The target is shikimate kinase from Streptococcus.

Target sequence: MNLVIIGAQASGKMTIGQEIEKMTNMTLFHNHDRIDFVRRFMEYGSISTELIRKIRMNFFEAFAQSNKPLIFTVVIDFNDSNDIDFLRQIQDIFHSFNREVLFVELETDLTERLRRNRTEHRLQCKPLKRDLEWSESDILSTMTFAQFNPEKSPEFLKYYYKINNTDLSARESAQLILQKLNDIEKM

Starting minibinder sequence: NPPLSFDIAWLIRNKYLNSSTAPRFKRFLEHRGIPYTDDGLDDSPSVTPEQRRVLDAFFDYELGYG

Predicted complex (target, then binder):
Amino acid sequence: MNLVIIGAQASGKMTIGQEIEKMTNMTLFHNHDRIDFVRRFMEYGSISTELIRKIRMNFFEAFAQSNKPLIFTVVIDFNDSNDIDFLRQIQDIFHSFNREVLFVELETDLTERLRRNRTEHRLQCKPLKRDLEWSESDILSTMTFAQFNPEKSPEFLKYYYKINNTDLSARESAQLILQKLNDIEKM
Amino acid sequence: NPPLSFDIAWLIRNKYLNSSTAPRFKRFLEHRGIPYTDDGLDDSPSVTPEQRRVLDAFFDYELGYG
């Protein structure tokens, strides 16, 4: 059983994925790892973005073929048809090799996301108050047009689970997800 | 220092954007109140550091970077 963790910026996706990786034989394949890898060699642009998209699809195919259990983490705007198509492509790749995917949607209150974002930036980028201003502005601006927690999940997603993790630790969230994975596998 | 703005046609010509991403970048700029033109009259050799930061934020959004 494969896992895709969906959540807005600073929702705790990576930390939850790390806890699950420690508790299972699953491998965390964080979306930002492949983005950061390409960006060591190429600045963002039309060419590098297309390369990143191809690399992600090739990895999904390899995990599906090898039956290596995958944990993937990503931000999805449910108002963006390209993001909806991306979820469909992930599921279709795994289904083509008779593998299943649990999609987990994290809901995290905006105040808590802003708090988590500031903590991470203090550890990484002390002298650049401008970076914190940009990252918070980015979080706030996406709230004006993006939908991170729709009322209805996409109907084509076979296994879908929603968690409000505002008051949960990463370990508590990981335990809920593992219980859900076990419940599905007993079916 | 010139105010922060973008020339969309210039960005396409210089491979920062393509026909698919350009409309989404325009909306991204509109949501942030950043002005843009689309006439290709910009003759800069490269983007400024501030422009680069905005483009990076856009592509982070496009790729679902958390």

Every structure and every effect on binding here comes from computational prediction, not measurement.

Before R24H and L63T go on the order sheet, are they predicted to hurt binding?

Result: Yes, predicted binding suffers. In binder helix 3, Thr63 hydrogen-bonds to target Tyr44 but loses leucine's packing against target Ile52 and Arg53. That loss probably outweighs any relief from removing binder Arg24, in helix 2, from beside the like-charged Arg53.

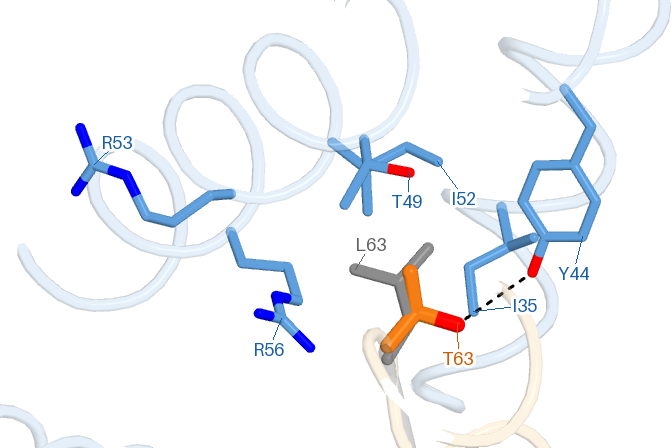
L63T, with the old side chain gray, the new one orange, and target residues including Tyr44 and Ile52 blue. These views use one predicted model apiece and draw its polar contacts as dashes; the description keeps to bonds found in a majority of the models.

Is the F59Q/L63S design predicted to bind more strongly or more weakly than the parent sequence?

Result: Far more weakly. Binder Phe59 and Leu63 both rest against target Tyr44 and Thr49, and smaller polar replacements plausibly strip away that hydrophobic cover. The design cannot be placed reliably, so its contacts are unknown.

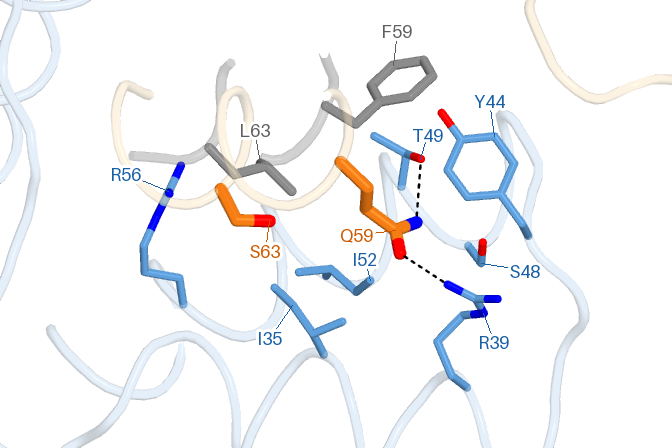
L63S and F59Q, with target Ile35, Tyr44, Thr49 and Ile52.

Do T21D and R24H improve predicted affinity?

Result: Yes, predicted affinity improves, and this becomes the parent sequence. In binder helix 2, Thr21 has no steady partner, whereas Asp21 forms a salt bridge with target Arg53. Binder His24 hydrogen-bonds to target Asp80 and Asn82. Replacing repulsion with attraction near Arg53 probably helps, and the presence of R24H here points to L63T as the earlier liability.

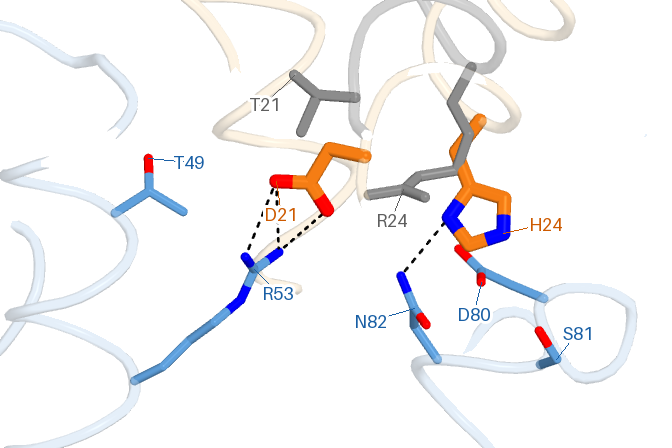
R24H and T21D, with target Arg53, Asp80 and Asn82.

Would the predictions prefer D56F/Y65R over the parent sequence?

Result: No, the parent is predicted to bind far better. Phenylalanine cannot keep binder Asp56's salt bridge to target Arg39. The other change removes the Tyr65 ring, in the binder's tail, from target His32, Ile35 and Asp36. No dependable pose emerges to show which matters more.

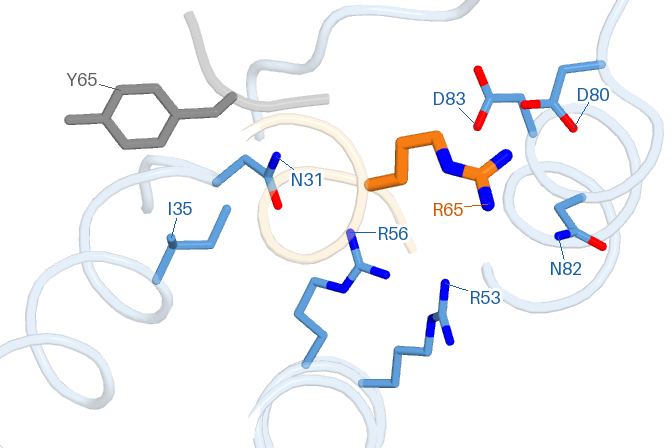
Y65R overlaid on the parent's pose, with target Ile35, Arg56 and Asp83.

What is the expected affinity change for D21W/R27H?

Result: A large decrease. Binder helix 2 gives up the salt bridges from Asp21 to target Arg53 and from Arg27 to target Asp77. In a shifted pose, Trp21 lies against target Thr49 and Arg53, and His27 against target Phe145. This packing apparently fails to replace the charge pairs.

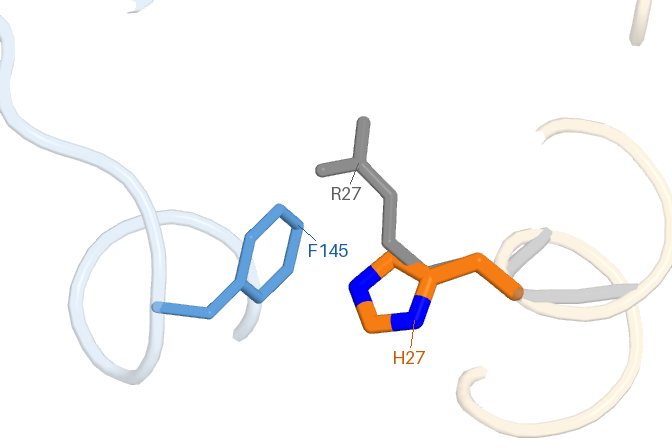
R27H with target Phe145, the parent overlaid on the new pose.

Before ordering H31W with R52N, should we expect binding to suffer?

Result: No, the pair is predicted to be essentially neutral, and the parent stays. Binder His31 touches target Phe145, while the larger Trp31 spreads over target Ser137, Leu140, Ser141 and Thr144. Binder Asn52 loses arginine's salt bridge to target Glu43 and its hydrogen bond to the target's Tyr44 backbone. A gain and a loss may cancel.

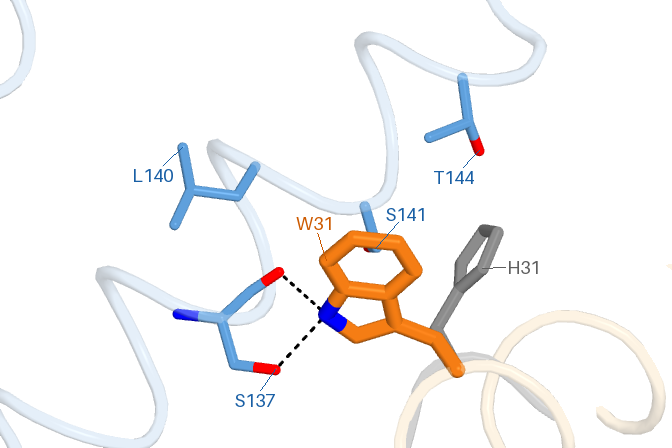
H31W with target Ser137, Leu140, Ser141 and Thr144, the parent overlaid.

Which better describes L17A/D21H/F59I: a stronger predicted binder than the parent sequence, or a weaker one?

Result: A much weaker one, in a different pose. Binder His21 hydrogen-bonds to target Asp77, replacing aspartate's bridge to target Arg53. Binder Ile59 keeps target Tyr44 but misses Thr49, and Ala17 in the binder's loop loses a glancing contact with target Ser46. Together these losses may unseat the original arrangement.

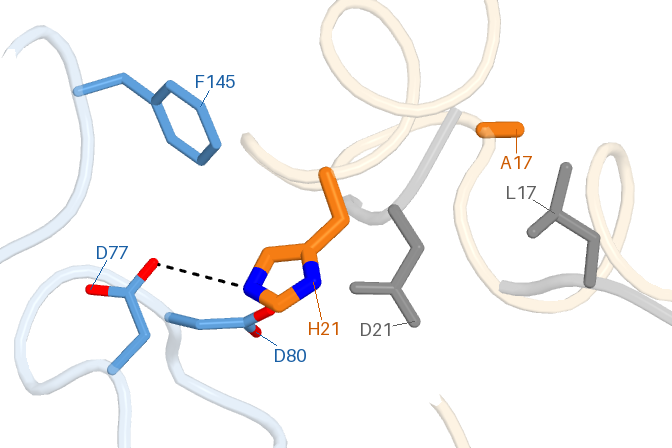
D21H and L17A with target Asp77, Asp80 and Phe145, the parent overlaid.

Could you tell me whether N18V, D56E and F59W improve modelled affinity?

Result: No, modelled affinity drops. Binder Val18 cannot make asparagine's side-chain hydrogen bond to the target's Ser46 backbone. Binder Glu56 preserves the bridge to target Arg39, but binder Trp59 loses target Thr49. The bulkier helix 3 residues may also disturb binder Arg52, which lets go of the target's Tyr44 backbone.

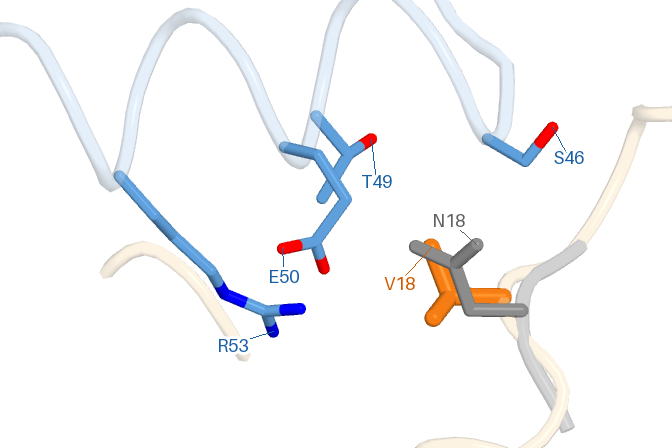
N18V, with target Ser46, Thr49, Glu50 and Arg53.

Would R32Q/D60M/L63E be expected to engage the target better than the parent sequence?

Result: No, the parent binds better in the prediction. Binder Gln32 loses arginine's bridge to target Asp138, and binder Met60 trades a hydrogen bond to target Tyr44 for packing. As the pose shifts, binder Glu63 pairs with target Arg34 and Arg53 but leaves Tyr44, Thr49 and Ile52. The new salt bridges seem insufficient compensation.

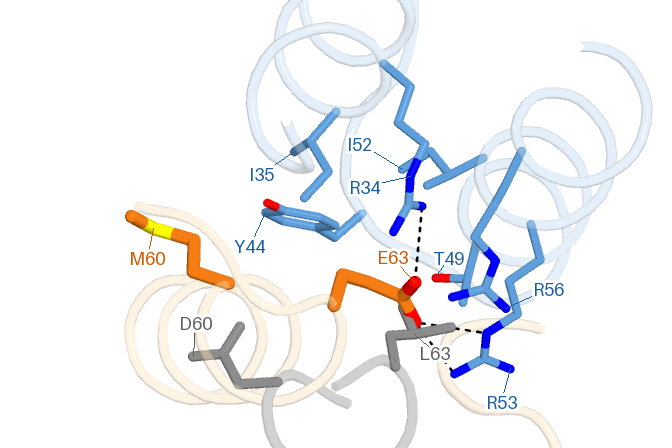
L63E and D60M, with target Arg34, Tyr44 and Arg53.

Before R27N, D60W and G64Y are ordered, do they hurt computed binding?

Result: Yes, computed binding suffers badly. The binder loses the side chains that link Arg27 to target Asp77 and Asp60 to target Tyr44. Binder Gly64, whose backbone bonds to target Asn31, gains a large ring. Crowding is plausible, but the placement is too uncertain to confirm it.

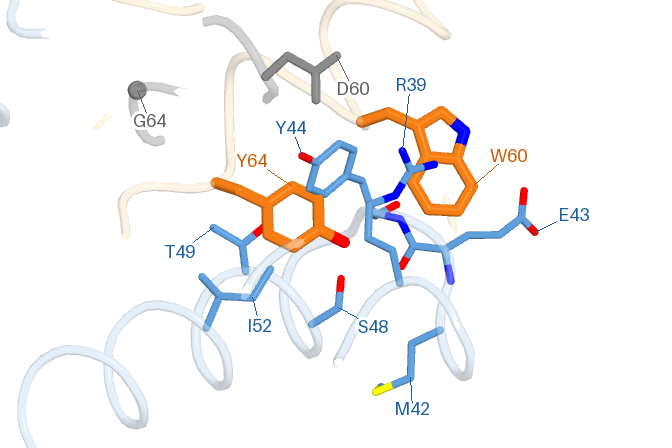
D60W and G64Y overlaid on the parent's pose, with target Arg39, Tyr44 and Ile52.

Is E62I/L63D a stronger or weaker predicted binder than the parent sequence?

Result: A far weaker one. Removing binder Glu62 should ease repulsion from target Asp80 and Asp83, but binder Asp63 puts a short, charged group where leucine meets target Tyr44 and Ile52. That is the likelier cost, although there is no trustworthy pose to inspect.

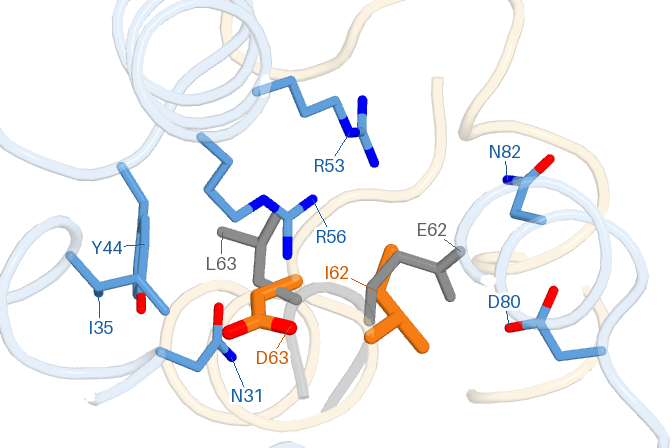
L63D and E62I overlaid on the parent's pose, with target Tyr44, Arg53 and Asp80.

Does combining H24R with L63D improve predicted affinity?

Result: No, predicted affinity drops sharply. Binder Arg24 exchanges histidine's hydrogen bonds for salt bridges to target Asp80 and Asp83. Binder Asp63 keeps its backbone bond to target Asn31 and touches Ile35, but loses leucine's packing against target Tyr44, Thr49, Ile52 and Arg53. Lost hydrophobic contact again looks responsible.

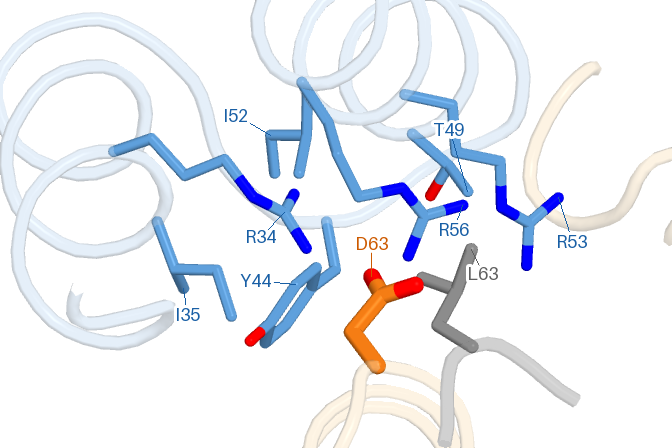
L63D, with target Ile35, Tyr44, Thr49 and Ile52.

Would the predictions favor R52A/E62H/L63I over the parent sequence?

Result: No, the parent is predicted to bind much better. Binder Ala52 cannot bridge to target Glu43, and binder His62 only grazes target Arg53. In a shifted pose, binder Ile63 sits against target His32 and Ile35, away from leucine's partners. Shape may matter as well as hydrophobicity, though the lost bridge clouds the comparison.

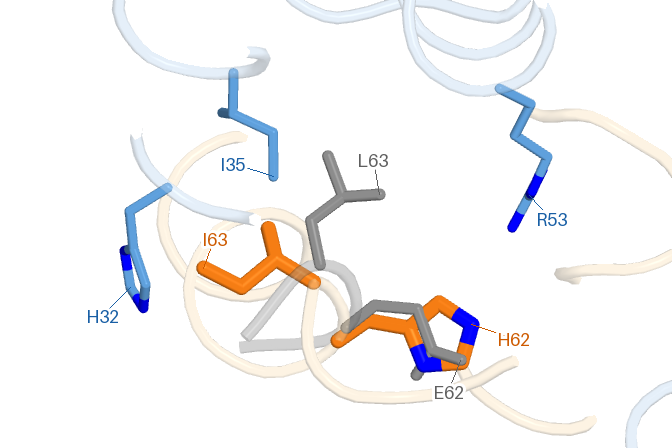
L63I and E62H with target His32, Ile35 and Arg53, the parent overlaid.

What affinity change is expected for D21L/Y65R?

Result: None to speak of, so the parent stays. Binder Leu21 forfeits the bridge to target Arg53. The pose shifts, and binder Arg65 leaves tyrosine's site to lie against target Val75 and pair with Asp80 and Asp83, perhaps offsetting that loss. This makes D56F the likelier problem in D56F/Y65R.

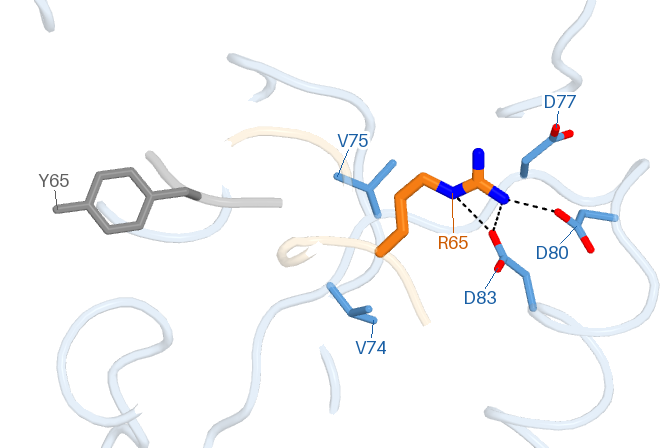
Y65R with target Val75, Asp80 and Asp83, the parent overlaid.

Before S44D, G64K and Y65R go on the order sheet, are they predicted to hurt binding?

Result: No, predicted binding improves greatly, and all are carried forward. With the pose shifted, binder Arg65 again reaches target Val75 and Asp83, this time with binder Asp21 retained. Binder Lys64 loses glycine's backbone bond and only brushes target Asn31 and Ile35, while binder loop position 44 has no steady contact before or after. Elsewhere, binder Phe28 gains packing against target Trp134. Arginine's match to the acidic patch is a plausible explanation, but no change is tested alone.

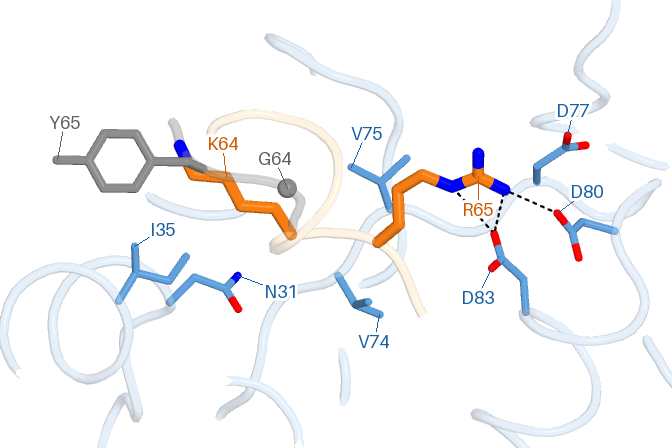
Y65R and G64K with target Asn31, Val75 and Asp83, the parent overlaid.

The best design overall carries T21D, R24H, S44D, G64K and Y65R, and is predicted to bind far better than the start.

Final sequence: NPPLSFDIAWLIRNKYLNSSDAPHFKRFLEHRGIPYTDDGLDDDPSVTPEQRRVLDAFFDYELKRG

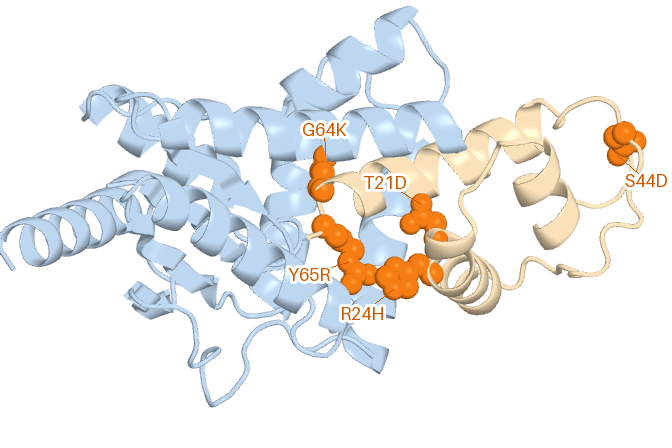
The final complex, with the target pale blue, the binder pale orange, and side chains that differ from the start as orange spheres.

The predictions favor a hydrophobic core on binder helix 3: Leu63 against target Ile35, Tyr44, Thr49, Ile52 and Arg53, with binder Phe59 alongside. Every design replacing either fares worse, though always with other changes present.

Around that core, they favor complementary charges: binder Asp21 facing target Arg53, binder Asp56 facing target Arg39, binder Arg52 facing target Glu43, and binder Arg65 facing target Asp83. Binder His24 adds a hydrogen bond to target Asp80.

They disfavor polar, acidic or beta-branched residues at binder position 63 and, less certainly, large aromatics at 56, 60 and 64. Designs that give up a salt bridge hold level only where new contacts appear to compensate.